# Substitutions in an antibody Fv against a winged helix-turn-helix protein

The target, a winged helix-turn-helix domain-containing protein from Eubacteriales: MLNNNDYIILSSVRDKDNNLGLCKARGMTIDSLVDKSKLSTSTVRRSIKKLLDREFIDYGVRQINKNTFYVTEKGLMELKSVSKIIKIKGDNL

The starting Fv: VH: QVQLQQPGAEVVKPGASVRLSCKASGYTFTSFWINWVKQRPGQGLEWIGNIYPGDGNTNHNEKFKSKATLTADTSSSTAYMQLSSLTSDDSAVYYCARSLLVLTPFDYWGQGTTLTVSS VL: DVQMTQSPASLSVSVGETVTITCRASENVLEFVAWYQQKQGKSPQLLVYAADNLAAGVPSRFSGSGSGTQYSLKINSLQSEDFGSYYCQHMFLIPLTFGSGTKLEIK

The predicted pose of the binder on its target:
Amino acid sequence: MLNNNDYIILSSVRDKDNNLGLCKARGMTIDSLVDKSKLSTSTVRRSIKKLLDREFIDYGVRQINKNTFYVTEKGLMELKSVSKIIKIKGDNL
Amino acid sequence: QVQLQQPGAEVVKPGASVRLSCKASGYTFTSFWINWVKQRPGQGLEWIGNIYPGDGNTNHNEKFKSKATLTADTSSSTAYMQLSSLTSDDSAVYYCARSLLVLTPFDYWGQGTTLTVSS
Amino acid sequence: DVQMTQSPASLSVSVGETVTITCRASENVLEFVAWYQQKQGKSPQLLVYAADNLAAGVPSRFSGSGSGTQYSLKINSLQSEDFGSYYCQHMFLIPLTFGSGTKLEIK
Repeated sequence: MLNNNDYIILSSVRDKDNNLGLCKARGMTIDSLVDKSKLSTSTVRRSIKKLLDREFIDYGVRQINKNTFYVTEKGLMELKSVSKIIKIKGDNL
Repeated sequence: QVQLQQPGAEVVKPGASVRLSCKASGYTFTSFWINWVKQRPGQGLEWIGNIYPGDGNTNHNEKFKSKATLTADTSSSTAYMQLSSLTSDDSAVYYCARSLLVLTPFDYWGQGTTLTVSS
Repeated sequence: DVQMTQSPASLSVSVGETVTITCRASENVLEFVAWYQQKQGKSPQLLVYAADNLAAGVPSRFSGSGSGTQYSLKINSLQSEDFGSYYCQHMFLIPLTFGSGTKLEIK
């Protein structure tokens, strides 16, 4: 199941121009994701596994022996749906 | 219904520490984040950090990382923020506010605690 | 950190006028934007979430809009109870940064 850290990491996947990383060629390394999300390396690695399994991110073009990751359309749709949840389901405003 | 209750005022001396409280009622305390926000007199809002009482996880604005310690007591449904090494710059109103997830808006706010750091 | 550049800093208007407050994010925040109203001496209250959704109980004269880096709050037919301060906030990345605020005053 995705937790709050998984969503912080998903929202952190950006390209070098700080746009959302929807482009395979402009993916981020784990080190860059750690820096952007301000979460621990171990947390980021666990979240990357979950996000890959759900196809919310995928592998991008490698950067000199380092994997990169980008946000898929499915991942973007998941982020947009979360922005609209302000109560526990069934406890509407 | 949903309420976040904060003391109205605290007066403390420079160099001391203070622990500000935020007592929650009307909802499941362990299922929502509690965010802390600073507002200096006549100034805007600054996000300090948050805590998830369900597991104790926290996030901080790096600016406040060494200043503020966030905790929660699930038995009393109370979130706490301890501010250390107080200076006049810490004099402000401090709000607590609830959010469902870390990336969601603050739907309920406490009334705020006015902290005065005075010799 | 994502910066939220809010304008104008203050605005002097009459009841019945329409106002627009803007907020520019330094990077795409994917509509994770809220607007808050703070009346003098009170805590902030949520008006708009997810850029364009009105919170419960908020009058329909308020509306939010925007995407990417550009966001706006519009108040149609301003009422006397609408004077106070308004803040945008993004909640897309840590830290969850607020705009600098807009004071809305009676002309």

The site combined helical target residues, including Asn4, Tyr7, Ile8 and Leu79, with loops bearing Arg14 and the stretch from Ile85 to Asn92. Numbering runs sequentially along each chain, without an antibody scheme.

All structures and outcomes here were computed, and none was measured. Each variant was built on the incumbent, the best design so far, and compared with it.

## Heavy-chain proline 105 to leucine

Relative to the starting Fv, this CDR-H3 substitution seemed to disfavor predicted complex formation. Neither design could be placed reliably on the target, so contacts offered no explanation.

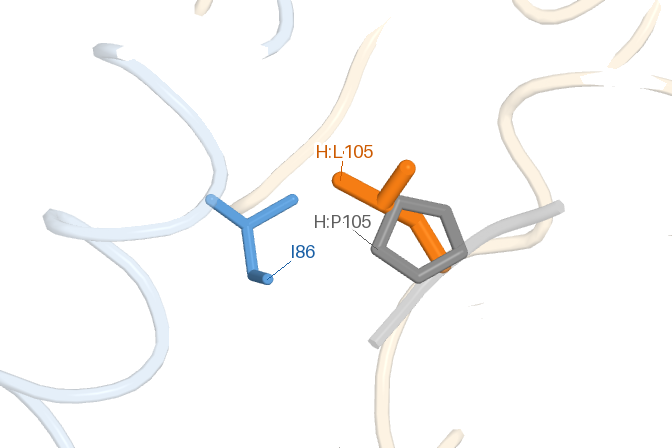
Heavy-chain proline 105 to leucine near target Ile86, with the old side chain gray, the new orange and target residues blue. Throughout, dashed lines are the polar contacts of just the one model drawn; the discussion ignores those that don't recur across predictions.

## Heavy-chain threonine 104 to lysine, light-chain leucine 30 to alanine

These substitutions, in CDR-H3 and CDR-L1, appeared to compromise predicted binding. The binding mode remained uncertain, and their effects could not be separated.

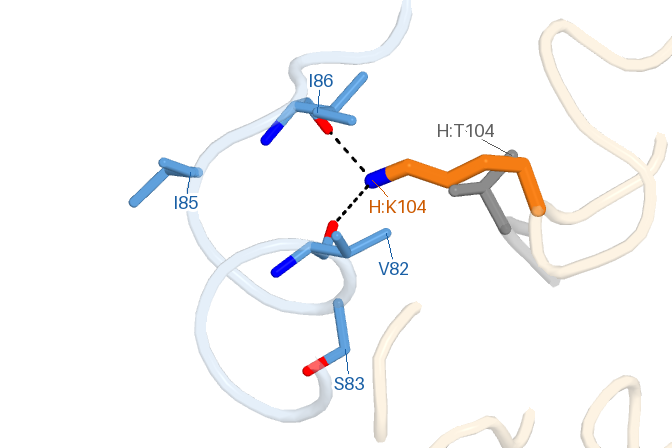
Heavy-chain threonine 104 to lysine, with target Val82, Ser83, Ile85 and Ile86.

## Heavy-chain proline 105 to arginine

Carrying Arg105, the modelled complex appeared less stable than the incumbent, again without a dependable orientation. Greasy and charged replacements had both lost, suggesting that proline's ring helped shape CDR-H3.

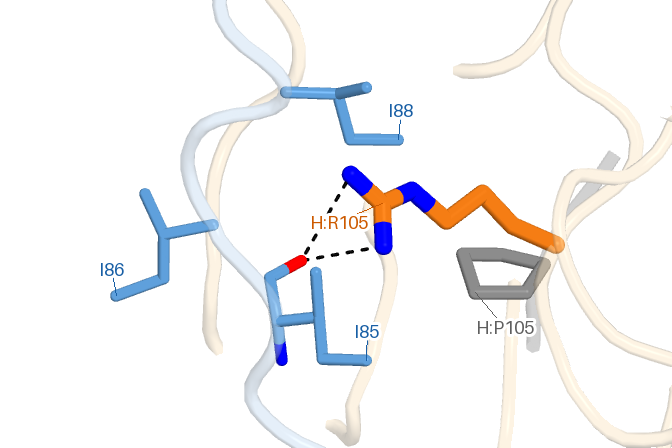
Heavy-chain proline 105 to arginine, with target Ile85, Ile86 and Ile88.

## Light-chain phenylalanine 92 to isoleucine

With this CDR-L3 substitution, predicted binding was enhanced, and the variant became the incumbent. A defined binding mode emerged, in which Ile92 lay against target Ser11 and hydrogen-bonded to it through the backbone. The smaller side chain may have let the loop approach the helix.

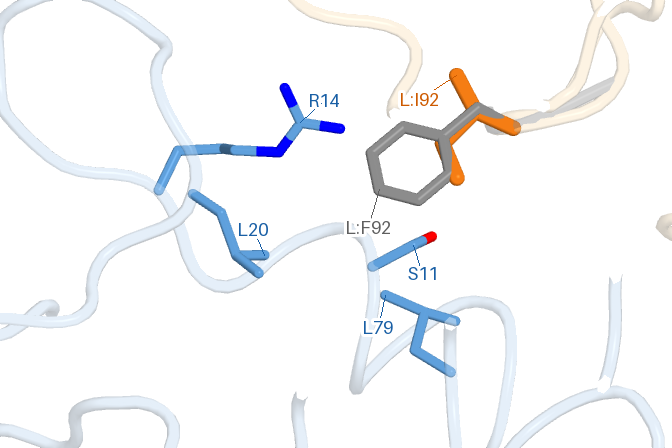
Light-chain phenylalanine 92 to isoleucine, with target Ser11, Arg14, Leu20 and Leu79.

## Heavy-chain proline 105 to lysine

Lys105 seemed to strongly disfavor predicted complex formation. The incumbent's proline rested on target Ile86, whereas the variant could no longer be placed reliably. Lysine probably sacrificed both loop rigidity and a compact nonpolar contact.

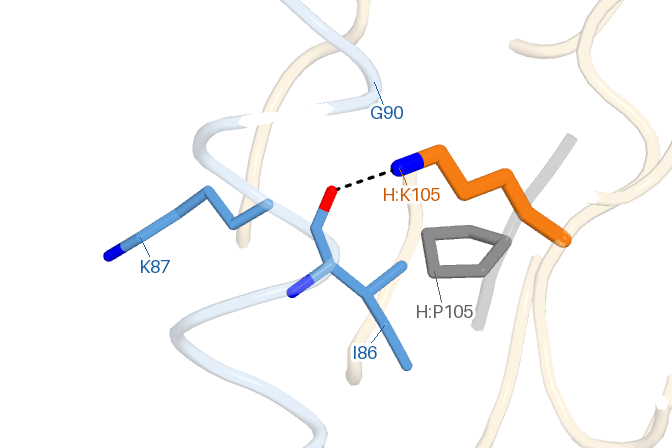
Heavy-chain proline 105 to lysine, with target Ile86, Lys87 and Gly90.

## Heavy-chain tryptophan 33 to leucine

This CDR-H1 substitution appeared to boost predicted binding greatly and was carried forward. Both side chains touched target Asn4, so the gains lay elsewhere. In the heavy chain, Asn57 gained a hydrogen bond to target Asn5, Leu100 reached target Ile88, and Leu101 reached target Tyr7. Removing the bulky indole plausibly let neighboring loops settle closer.

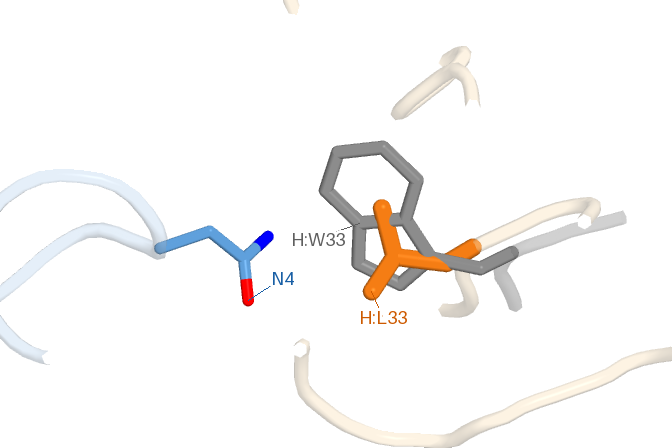
Heavy-chain tryptophan 33 to leucine, with target Asn4.

## Heavy-chain leucine 100 to methionine, light-chain leucine 30 to serine

Carrying both, the modelled complex appeared about as stable as the incumbent, which stayed. Met100 in CDR-H3 kept target Ile85 but lost Ile88, while Ser30 in CDR-L1 only grazed target Arg14 and Leu20, where leucine had packed against Leu20. Light-chain Glu27 lost its salt bridge to Arg14. New contact between heavy-chain Leu103 and target Ser11 may have partly compensated.

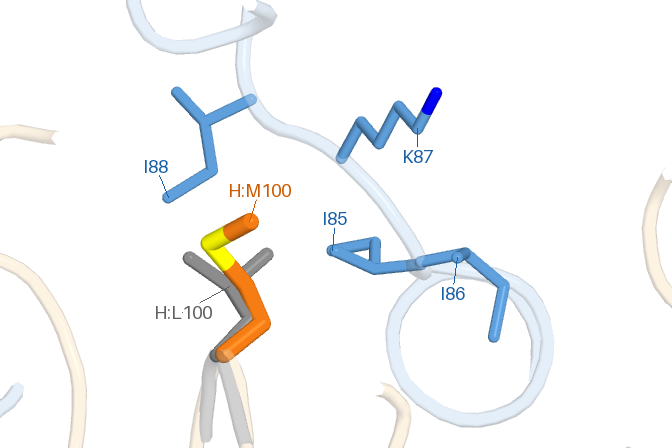
Heavy-chain leucine 100 to methionine, with target Ile85, Ile86, Lys87 and Ile88.

## Heavy-chain leucine 101 to threonine

With Thr101 in CDR-H3, predicted binding was roughly maintained, and the incumbent stood. Leucine had lain against target Tyr7 and Val82, whereas threonine merely brushed Asn4. Heavy-chain Thr104 picked up target Ile86, perhaps offsetting the loss.

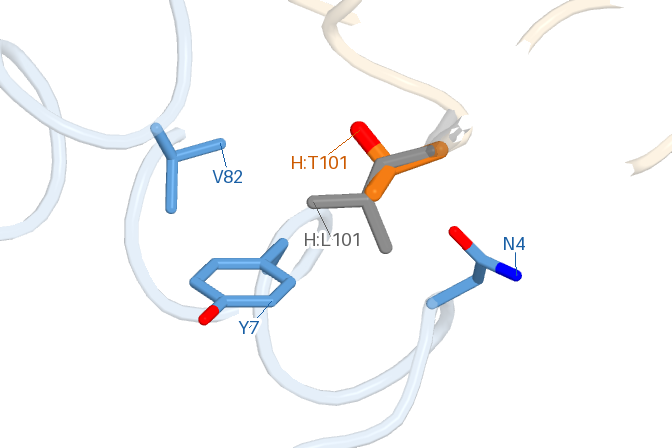
Heavy-chain leucine 101 to threonine, with target Asn4, Tyr7 and Val82.

## Heavy-chain valine 102 to leucine

Leu102 in CDR-H3 seemed to disfavor predicted complex formation. Like valine, it contacted target Asn4 and Ile8 and made a backbone hydrogen bond to Asn4. Heavy-chain Leu103 gained target Val82, but heavy-chain Asn57 lost its bond to target Asn5 and light-chain Leu93 left target Lys36. The extra carbon may have nudged the whole Fv.

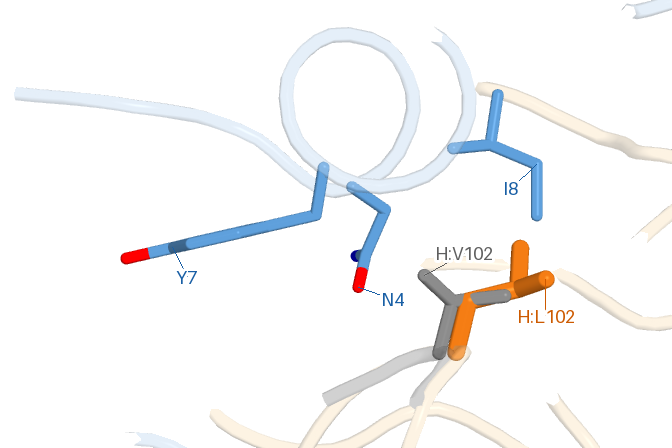
Heavy-chain valine 102 to leucine, with target Asn4, Tyr7 and Ile8.

## Light-chain phenylalanine 32 to serine and tyrosine 49 to valine

Together these appeared to compromise predicted binding severely. Phe32 in CDR-L1 had covered target Leu79 and Ser83, but serine only skimmed Ser83. Framework Tyr49 had spanned target Lys84 and Ile86, and valine kept just Ile86.

Light-chain Leu30 and Ala50 gained contacts, but heavy-chain Leu101 left target Tyr7 and Val82, and light-chain Asn28 lost its hydrogen bond to target Asn19. Losing two broad rings probably loosened the interface, though neither's share was isolated.

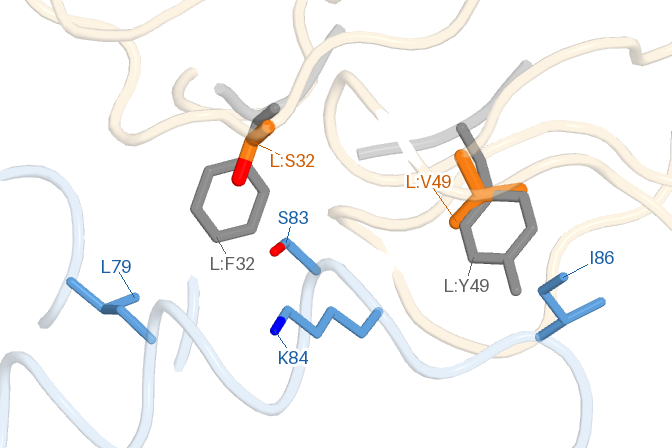
Light-chain phenylalanine 32 to serine and tyrosine 49 to valine, with target Leu79, Ser83, Lys84 and Ile86.

## Light-chain isoleucine 94 to serine

Carrying Ser94 in CDR-L3, the modelled complex appeared far less stable than the incumbent. Isoleucine had packed against target Ile8, while serine made only glancing contact with Lys38. A small polar group presumably left that hydrophobic surface uncovered.

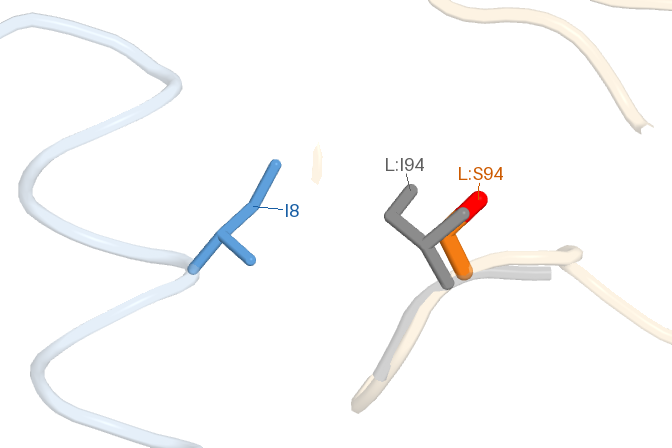
Light-chain isoleucine 94 to serine, with target Ile8.

## Heavy-chain phenylalanine 32 to aspartate and proline 105 to lysine

With both applied, predicted binding was greatly reduced. Phe32 in CDR-H1 had rested on target Ile88, but aspartate found no lasting partner. Lys105 traded proline's packing on target Ile86 for slight contact with Ile85 and Ile86. The contacts gained with heavy-chain Leu33 also vanished. Charges seemed ill-suited to these isoleucines, although Lys105 had already lost heavily alone, leaving aspartate's contribution uncertain.

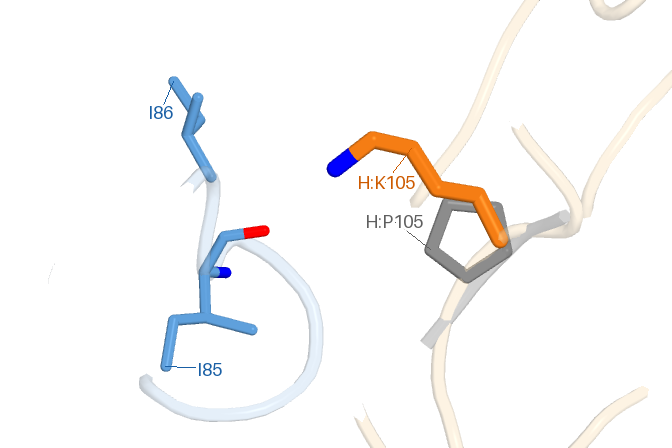
Heavy-chain proline 105 to lysine, with target Ile85 and Ile86.

## Light-chain leucine 93 to tyrosine

This CDR-L3 substitution seemed to strongly disfavor predicted complex formation. Leucine had nestled against target Ser12 and Lys36. Tyrosine exchanged Ser12 for Arg14, kept Lys36 and added a hydrogen bond to it. These contacts did not explain so large a loss, though the ring may have fitted poorly.

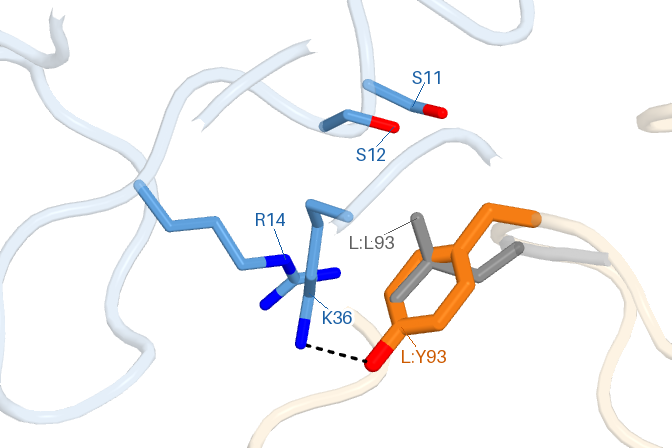
Light-chain leucine 93 to tyrosine, with target Ser11, Ser12, Arg14 and Lys36.

## Heavy-chain phenylalanine 32 to tyrosine, light-chain isoleucine 94 to leucine

The pair appeared to boost predicted binding, and this variant became the incumbent. Tyr32 kept phenylalanine's contact with target Ile88, extended to Lys87 and Asp91, and hydrogen-bonded to Asp91 and the Ile88 backbone. Leu94 preserved the packing on target Ile8.

Heavy-chain Arg98 gained a hydrogen bond to target Asn92, while heavy-chain Asn57 lost its bond to target Asn5. A hydroxyl-bearing ring plausibly suited this partly polar loop, but neither substitution was tested alone.

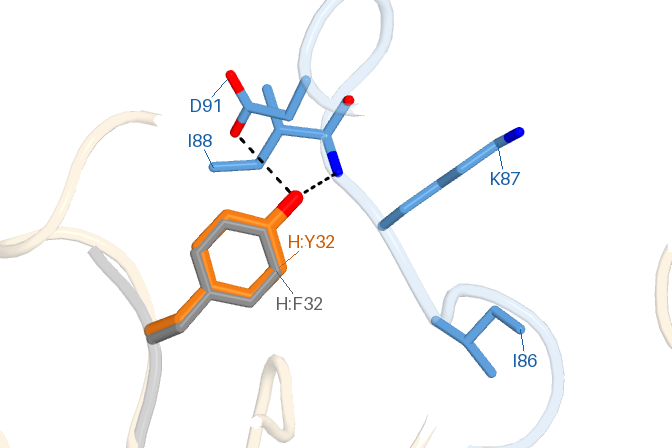
Heavy-chain phenylalanine 32 to tyrosine, with target Ile86, Lys87, Ile88 and Asp91.

## Heavy-chain serine 31 to tryptophan

Carrying Trp31 in CDR-H1, the modelled complex appeared about as stable as the incumbent, which was retained. Serine had scarcely reached target Ile88, whereas tryptophan covered Ile88 and Asp91, and heavy-chain Thr28 gained hydrogen bonds to Asp91. However, heavy-chain Tyr32 let go of Asp91, and heavy-chain Arg98 of target Asn92. New interactions apparently just replaced old ones.

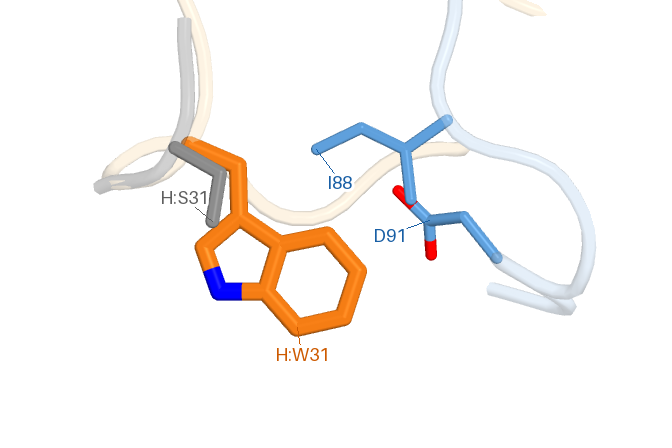
Heavy-chain serine 31 to tryptophan, with target Ile88 and Asp91.

## Light-chain phenylalanine 32 to leucine

With Leu32, predicted binding was reduced. It kept target Ser83 but lost Leu79. Light-chain Leu30 reached target Leu76 and Leu79, and heavy-chain Thr104 reached Ser83, yet light-chain Ala50 left Ser83. Hydrogen bonds from heavy-chain Asn59 to target Asn5 and from light-chain Asn28 to target Asn19 also disappeared. The ring's breadth seemed to matter beyond hydrophobicity alone.

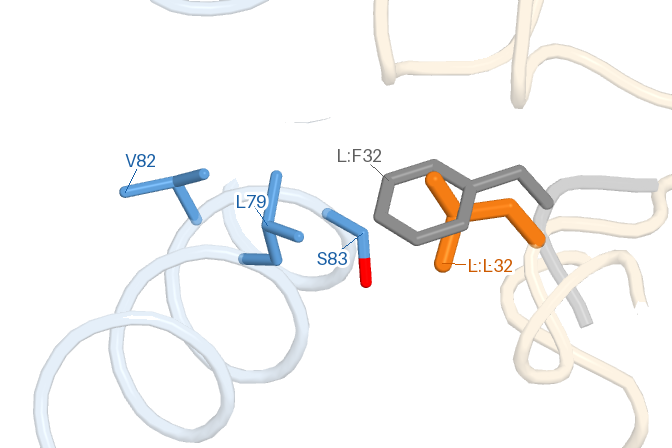
Light-chain phenylalanine 32 to leucine, with target Leu79, Val82 and Ser83.

## Heavy-chain leucine 33 to proline

Pro33 seemed to strongly disfavor predicted complex formation. Leucine's packing on target Asn4 dwindled to a touch. Neighboring Tyr32 lost target Lys87 and its bond to the Ile88 backbone, and heavy-chain Asn59 lost its bond to target Asn5. Proline may have distorted CDR-H1 as well as being too short.

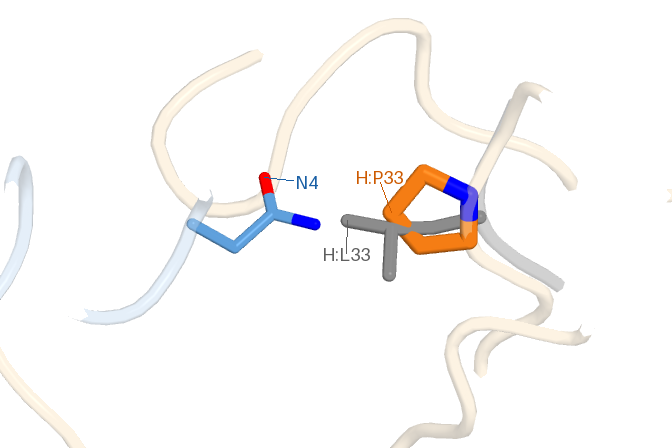
Heavy-chain leucine 33 to proline, with target Asn4.

## The final design

The best design carried heavy-chain Tyr32 and Leu33 with light-chain Ile92 and Leu94. It was predicted to bind far better than the start, with a confidently modelled interface.

Its sequence: VH: QVQLQQPGAEVVKPGASVRLSCKASGYTFTSYLINWVKQRPGQGLEWIGNIYPGDGNTNHNEKFKSKATLTADTSSSTAYMQLSSLTSDDSAVYYCARSLLVLTPFDYWGQGTTLTVSS VL: DVQMTQSPASLSVSVGETVTITCRASENVLEFVAWYQQKQGKSPQLLVYAADNLAAGVPSRFSGSGSGTQYSLKINSLQSEDFGSYYCQHMILLPLTFGSGTKLEIK

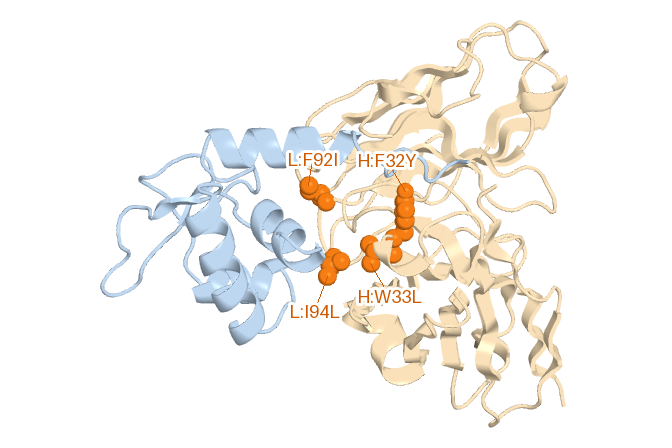
The final complex, with the target pale blue, the binder pale orange and side chains differing from the start as orange spheres.

## What this target wants

Along the target's first helix, the predictions favored moderately sized aliphatic side chains: heavy-chain Leu33 at Asn4, heavy-chain Val102 and light-chain Leu94 at Ile8, light-chain Ile92 at Ser11, and light-chain Leu93 between Ser12 and Lys36.

Toward the target's C-terminus, they favored rings: light-chain Phe32 over Leu79 and Ser83, heavy-chain Pro105 on Ile86, and, with less isolated evidence, light-chain Tyr49 on Lys84 and Ile86 and heavy-chain Tyr32 bridging Ile88 and Asp91. Polar contacts completed the modelled interface, including salt bridges from light-chain Glu27 to target Arg14 and Lys36. Heavy-chain positions 31, 100 and 101 tolerated the replacements tried.

The predictions argued against replacing heavy-chain Pro105, placing charges against target Ile85 to Ile88, using serine at light-chain 94 or proline at heavy-chain 33, and adding bulk at heavy-chain 33 or 102 or light-chain 92 or 93.